Fitting a Nanobody to a Pseudomonas CdiI Immunity Protein

This site on a Pseudomonas CdiI immunity protein domain-containing protein poses a problem of mixed chemistry. A loop rich in prolines and aromatic rings lies beside helices that carry both acidic and basic side chains, and a nanobody has to accommodate them together. All structures and binding outcomes described here are computed predictions, and none comes from an experiment.

Target sequence: MLPTPADIDALIGFLPQLYPNGVPIEAYTFKEPHPWPIYAKVVDDFYEQARKDCWLDIDYRPTADRLVSEPGAIEQASLAQLQSLVTYYVRGERFCDGHWGTMIAKGYVQRLLTRLAQLREAM

Starting nanobody: QLQLVESGGGLVQAGGSMRLSCAASGSIIDYLMGWHRQAPGKQRELVAAIKNGKTLYDDSVKGRFTISRDNTKNTVYLQMNSLKVEDTAVYYCARSESTNPYLPAYWGQGTQVTVSS

This is the structural model for those sequences.
């Protein structure tokens, strides 16, 4: 099931909050005694939105791996392919503490949300 | 919506052991899960939390309590050993939507643990 325009709006609304003036916020810290990163509230809120069922693609890995590795691929992605990418961003935290923050700091979330906004505008 | 159901509570003598279970009606793998407790006249306090196999314990229970989970059964456990009268409380299972273990979004109904001397 693909996300609706309202689902897209709820997610792309985070773009200026995560990237004020195009620059990524400080997403997290590793702070004793916690053995996992403590994310800024806006990062927690973004990923809470991103892990809703409308963004879930259980077969995400082949598509998402391609999108992340191929230059320019995210900027050409369809909505279904971006759904796979959102699942990849969400689930990466299972395998690497700090994955959520890394995707923000490296600009991958910015590229995702920018492409989603382009697709939304064409609807 | 998500339901959390605790079981395994009851009466136990000091020095004894008890295992609590928390069955979730939905997936827990992407979430920080925790056990909290509330003794009579006190505020609810964090006992233990787990995220991706990493754990956090309140100092009062370190070395005595163990939190664990089984993602395929959507179940969280609290193994309680060397129980003390001070451990008497209602124990609540909780799921956080954030990485902050002190601010859960969902709570179970609780299970009573009573430790007698």
């Amino acid at each position: 099931m693909l996300p609706t325009p309202a689902d897209i709006d709820a997610l792309i609304g985070f773009l200026p909050q995560l990237y004020p003036n195009g620059v990524p916020i400080e997403a997290y810290t590793f702070k004793e005694p916690h053995p996992w990163p403590i994310y800024a509230k806006v990062v927690d809120d973004f990923y809470e939105q991103a892990r809703k069922d409308c963004w879930l693609d259980i077969d995400y890995r082949p598509t998402a791996d391609r999108l992340v590795s191929e230059p320019g691929a995210i900027e050409q992605a369809s909505l279904a392919q971006l759904q796979s990418l959102v699942t990849y961003y969400v689930r990466g935290e299972r395998f690497c503490d700090g994955h959520w923050g890394t995707m923000i700091a490296k600009g991958y979330v910015q590229r995702l949300l920018t492409r989603l906004a382009q697709l939304r505008e064409a609807m | 919506q998500l339901q959390l159901v605790e079981s395994g509570g009851g009466l136990v003598q000091a020095g004894g052991s008890m295992r609590l279970s928390c069955a979730a009606s939905g997936s827990i793998i992407d979430y920080l899960m925790g056990w909290h407790r509330q003794a009579p006249g006190k505020q609810r306090e964090l006992v233990a939390a787990i995220k991706n196999g990493k754990t956090l314990y309140d100092d009062s229970v370190k070395g005595r309590f163990t939190i664990s989970r089984d993602n395929t059964k959507n179940t969280v456990y609290l193994q309680m050993n060397s129980l003390k009268v001070e451990d008497t409380a209602v124990y609540y299972c909780a799921r956080s939507e954030s990485t902050n273990p002190y601010l859960p979004a969902y709570w179970g109904q609780g299970t009573q643990v009573t430790v007698s001397s």

Residues are numbered sequentially along each chain, not by an antibody convention. At the start, the binder's CDR1 meets target W36, R51 and R94. Its CDR2 reaches from target P33, P35 and W36 to E93, R94 and D97, while its CDR3 runs along the target loop from H34 to Y39 and the helix bearing D44, E48 and R51. Every change is made in the binder, and each design is built on and compared with the reference, meaning the best design so far.

1. Y31->L is expected to reduce affinity. Binder Y31 in CDR1 rests against target R51, whereas the leucine design has no reliable docked pose. An aromatic ring may suit the flat guanidinium group of arginine better than a branched aliphatic chain does.

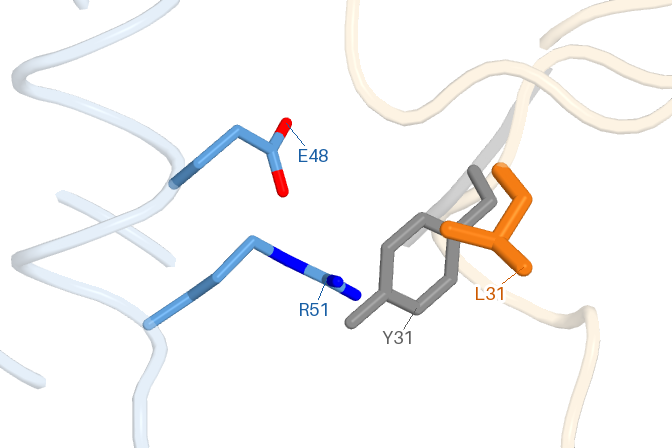
Y31->L near target E48 and R51, with the old side chain in gray, the new one in orange and target residues in blue. Throughout, dashed lines are the polar contacts of just the one model drawn; the text follows the consensus of the predictions, so the two can differ.

2. With E97->R, predicted binding is stronger. The CDR3 glutamate makes a backbone hydrogen bond to target R51 but lies against the like-charged target E48. Arginine only brushes target D44, D45 and E48 in this model, so the benefit probably comes from replacing repulsion with a complementary charge. Binder Y31 also gains a hydrogen bond to target R51, and binder Y102 comes into contact with target H34. This design becomes the reference.

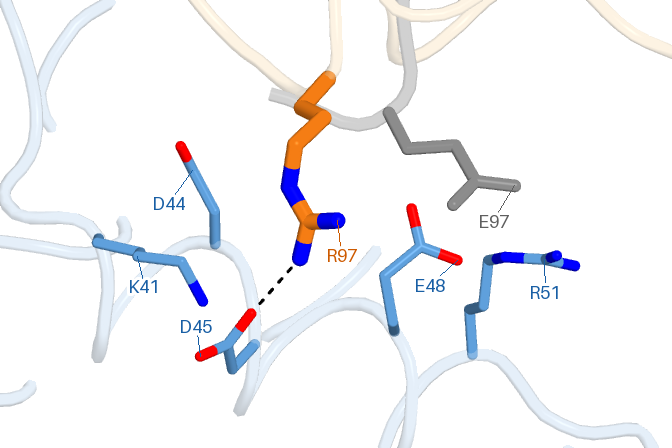
E97->R with target K41, D44, D45, E48 and R51.

3. N52->L gives a poorer predicted binder. The CDR2 asparagine hydrogen-bonds to target D97 and the backbone of target E93 while resting on target R94. Leucine keeps only the R94 contact, and binder Y31 loses its hydrogen bond to target R51. The two side chains are similar in size, which suggests that the polar amide is what matters.

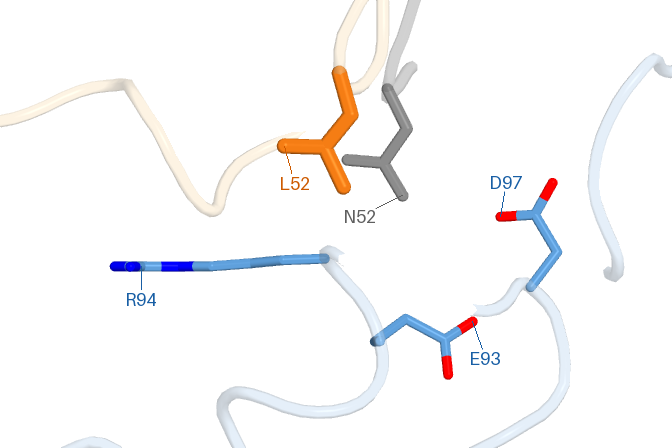
N52->L with target E93, R94 and D97.

4. For A49->D/N52->D, predicted affinity is far lower, and the binder cannot be placed with confidence. In the reference, binder A49 in CDR2 touches target W36, and binder N52 bonds to target E93 and D97. Carboxylates would plausibly be unwelcome both against an indole ring and beside acidic residues, but their effects cannot be separated here.

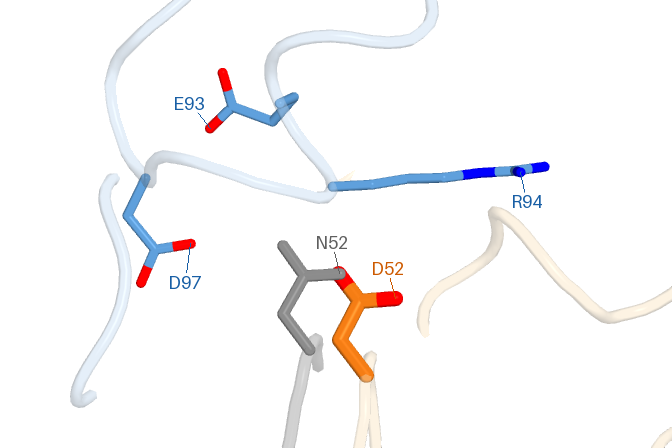
N52->D with target E93, R94 and D97.

5. K54->L is inferior by the score. The CDR2 lysine lies against target P35 and W36 and forms a salt bridge with target D97. The leucine design gives no dependable pose, but a likely explanation is that it offers hydrocarbon surface without the charged tip.

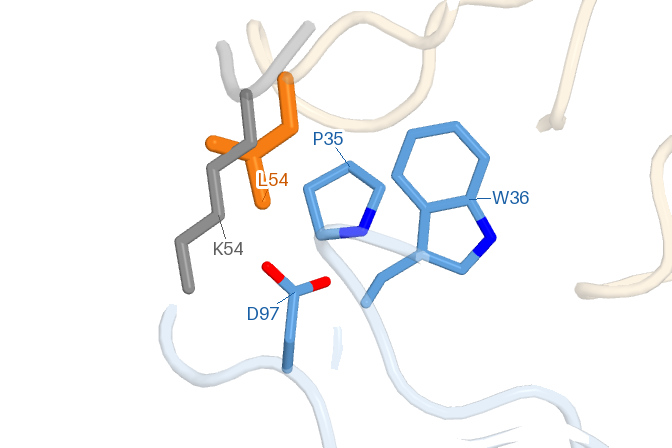
K54->L with target P35, W36 and D97.

6. Y31->W weakens predicted binding. In the current reference, the tyrosine touches target Y47 and hydrogen-bonds to target E48 and R51. Tryptophan merely leans on R51. Since leucine also fares worse, the position seems to favor tyrosine's particular combination of ring size and hydroxyl group.

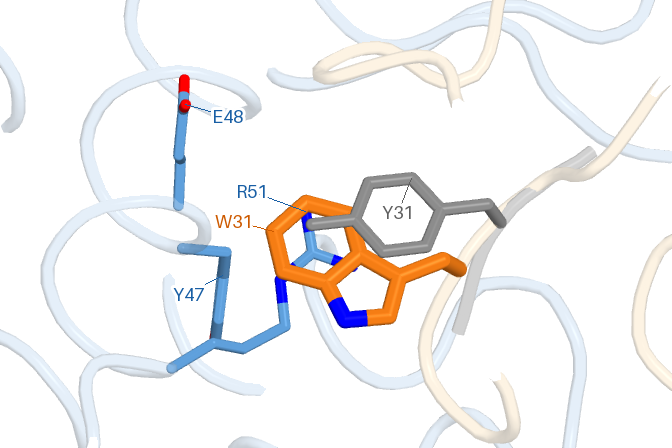
Y31->W with target Y47, E48 and R51.

7. T55->V/N100->W is expected to enhance affinity greatly. Binder position 55 in CDR2 only grazes target P35 and W36 with either side chain. In CDR3, the asparagine scarcely reaches target I38, whereas tryptophan settles against target K31, H34 and I38. This broader packing is a plausible source of the gain, although neither change is tested alone. Both are carried into the new reference.

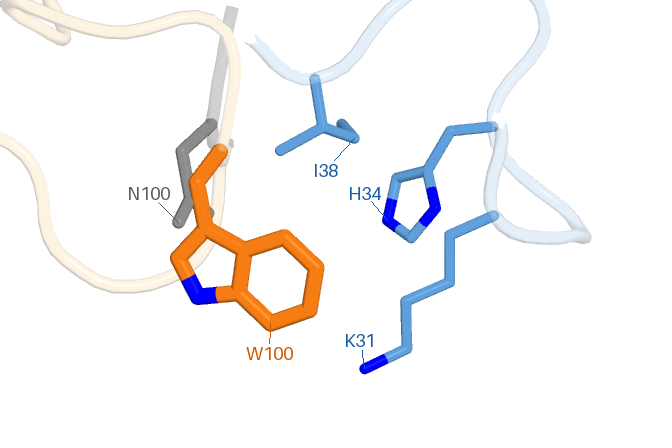
N100->W with target K31, H34 and I38.

8. D30->G/N52->D makes a much poorer predicted binder. Glycine in CDR1 gives up the salt bridge to target R94, and aspartate at 52 trades the asparagine's hydrogen bonds for a negative charge near target D97. Elsewhere, binder K51 loses its salt bridge to target E93, and binder T99 loses hydrogen bonds to target W36 and Y39. Either change could contribute to this wider disruption.

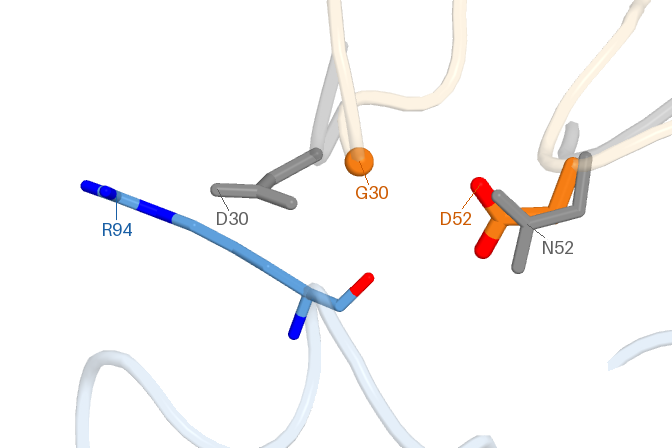
D30->G/N52->D near target R94, with the old binder laid onto the new pose.

9. After P101->S, predicted binding is far weaker. The CDR3 proline sits against target H34, and no trustworthy pose emerges with serine. Because proline restricts the backbone, its removal may cost the loop its shape as well as a contact.

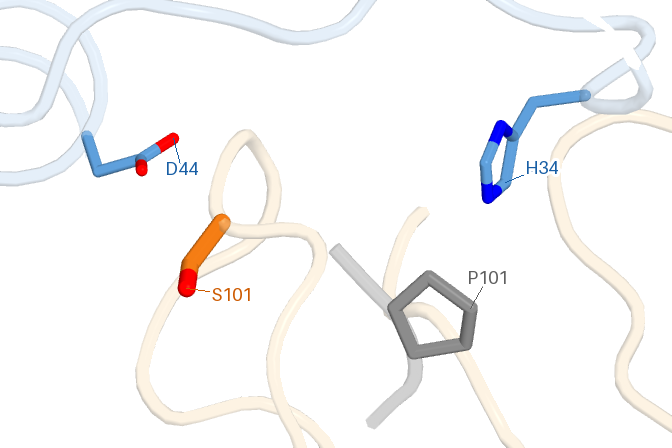
P101->S with target H34 and D44, the variant laid onto the earlier design's pose.

10. I50->F lowers predicted affinity. Both side chains at this CDR2 position have only marginal contact with target W36, so the interface contacts do not explain the result.

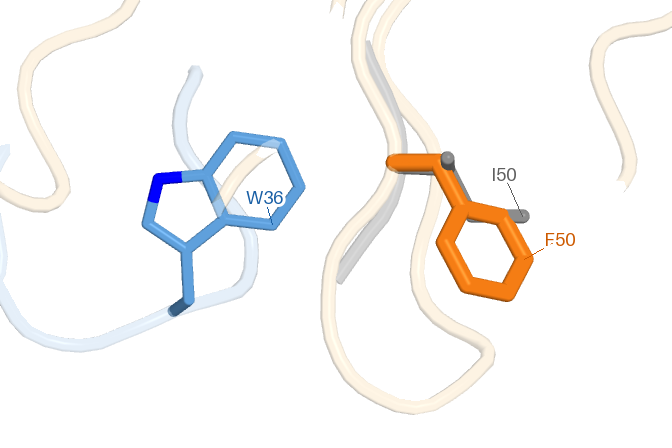
I50->F with target W36.

11. Y31->L/K51->Y is far inferior by the score, and its binding geometry is uncertain. Binder Y31 only skims target E48 and R51 in this reference, while binder K51 lies against target W36 and forms salt bridges with target E93 and D97. Tyrosine cannot supply that positive charge, which probably adds to the penalty seen earlier for Y31->L alone.

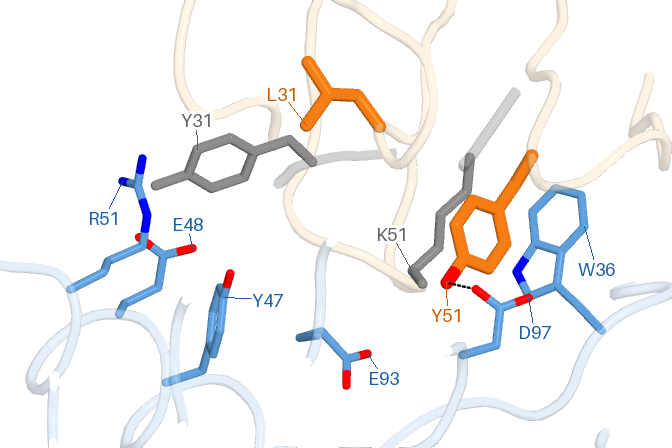
Y31->L/K51->Y with target W36, Y47, E48, R51, E93 and D97.

12. L56->S is expected to reduce affinity. The CDR2 leucine covers target P33 and W36. Serine instead touches and hydrogen-bonds to target H34, and binder T99 loses its packing against target W36. The new polar contact apparently does not repay the lost nonpolar ones.

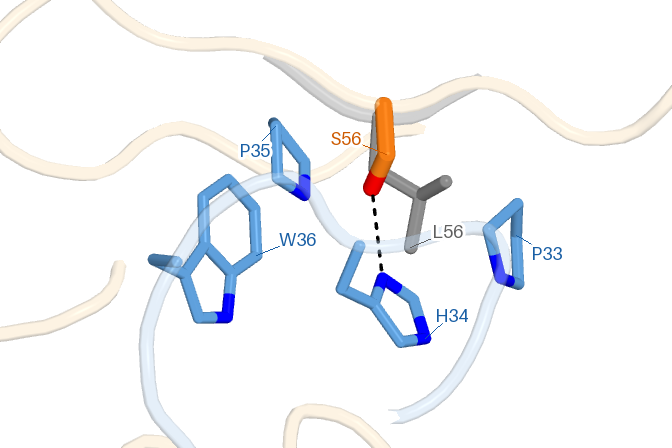
L56->S with target P33, H34, P35 and W36.

13. With N52->D/Y102->H, predicted affinity is much lower, and no reliable complex is modelled. In the reference, binder Y102 in CDR3 both rests on and hydrogen-bonds to target H34, and histidine may not reproduce that fit. Aspartate at 52 would again face acidic target residues. Each design containing it fares much worse, but always alongside another change, so its share is unknown.

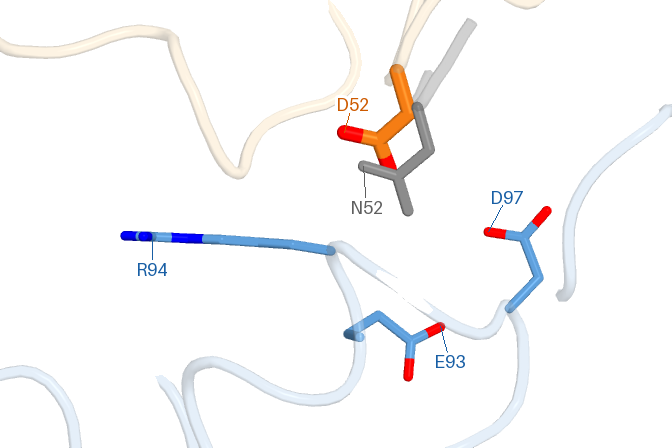
N52->D with target E93, R94 and D97.

14. L32->M yields a far poorer predicted binder. Either side chain at this CDR1 position contacts target W36, but the surrounding hydrogen bonds shift. Binder K51 and K54 gain bonds to target W36 and P35, respectively, while binder T99 loses its bonds to target W36 and Y39. Leucine's branched shape may help seat the target loop against CDR3 in a way that the longer, more flexible methionine does not.

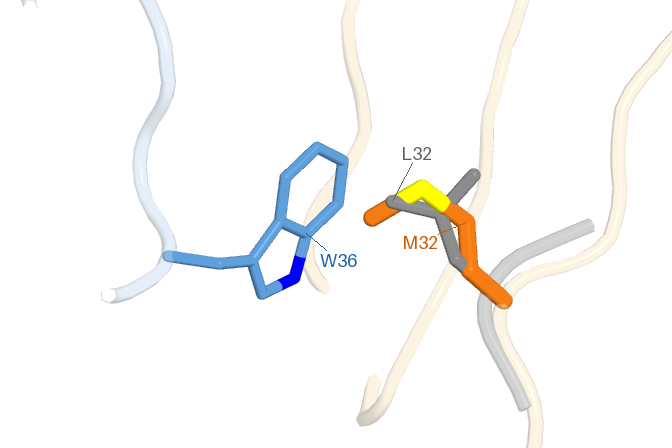
L32->M with target W36.

15. L103->E raises predicted affinity. Neither side chain at this CDR3 position makes a persistent contact with the target. Binder T99 loses a hydrogen bond to the backbone of target P37, and binder W100 loses contact with target H34, so the contacts do not account for the gain. The design becomes the reference.

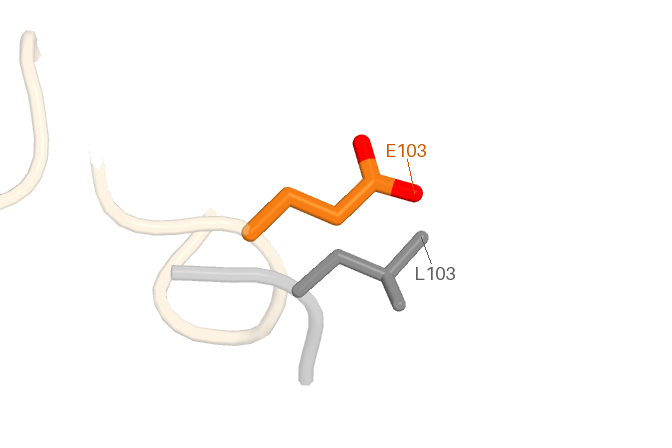
L103->E, with no target residue close enough to be drawn.

16. For Y31->R/R97->H, predicted binding is weaker. In this reference, binder R97 forms salt bridges with target D44 and D45 despite the nearby target K41, and makes a backbone hydrogen bond to target R51. Histidine hardly reaches D44. Arginine at binder position 31 pairs with target E48 but presses a like charge against target R51, while binder D30 gains a salt bridge to that same R51 and contact with target R94. The lost pairing and new repulsion may together outweigh these gains.

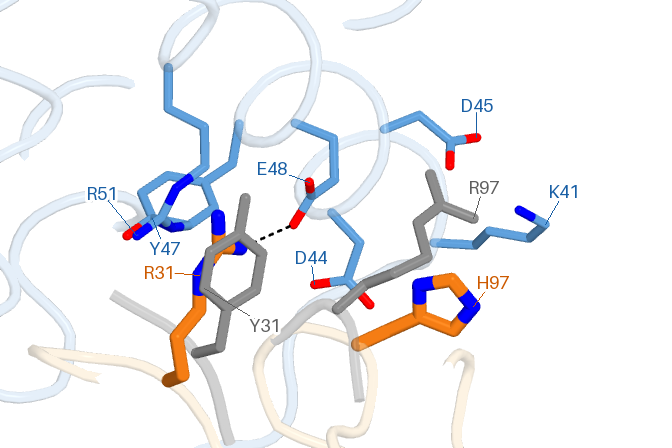
Y31->R/R97->H with target K41, D44, D45, Y47, E48 and R51.

The best design overall is design 15, which carries T55->V/E97->R/N100->W/L103->E. Its predicted binding is far stronger than that of the starting nanobody, and its interface is modelled with confidence.

Final nanobody: QLQLVESGGGLVQAGGSMRLSCAASGSIIDYLMGWHRQAPGKQRELVAAIKNGKVLYDDSVKGRFTISRDNTKNTVYLQMNSLKVEDTAVYYCARSRSTWPYEPAYWGQGTQVTVSS

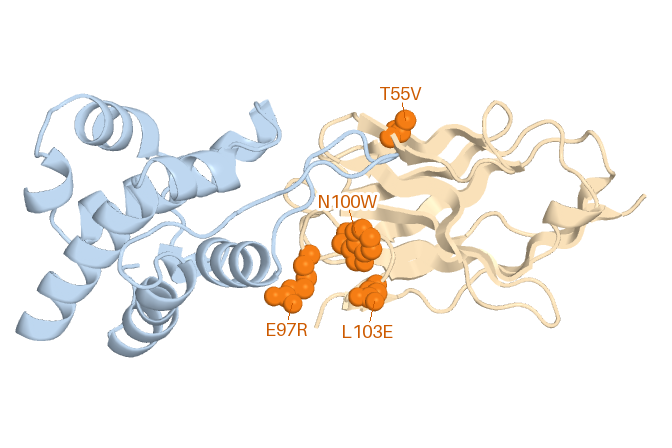
The final complex, with the target in pale blue, the binder in pale orange and the side chains that differ from the start as orange spheres.

The predictions favor a binder that matches charge patch by patch. Arginine at binder position 97 suits target D44 and D45, binder lysines 51 and 54 serve the patch formed by target E93 and D97, and binder D30 pairs with target R94. Binder position 52 does best as a neutral, hydrogen-bonding asparagine, and position 31 as a tyrosine beside target R51.

Along the target loop, the predictions favor closely fitted nonpolar and aromatic surface. Binder L32 and A49 meet target W36, binder L56 covers target P33, and binder P101 and Y102 meet target H34, while binder T99 hydrogen-bonds to the loop. Tryptophan at binder position 100, favored together with valine at 55, extends the packing to target K31 and I38. Glutamate at binder position 103 and isoleucine at 50 are preferred for reasons the contacts do not reveal. The models argue against placing acids beside the target's acidic patches, removing the CDR2 lysines, shrinking binder L56 or P101 to serine, and assuming that one hydrophobic side chain can stand in for another next to target W36.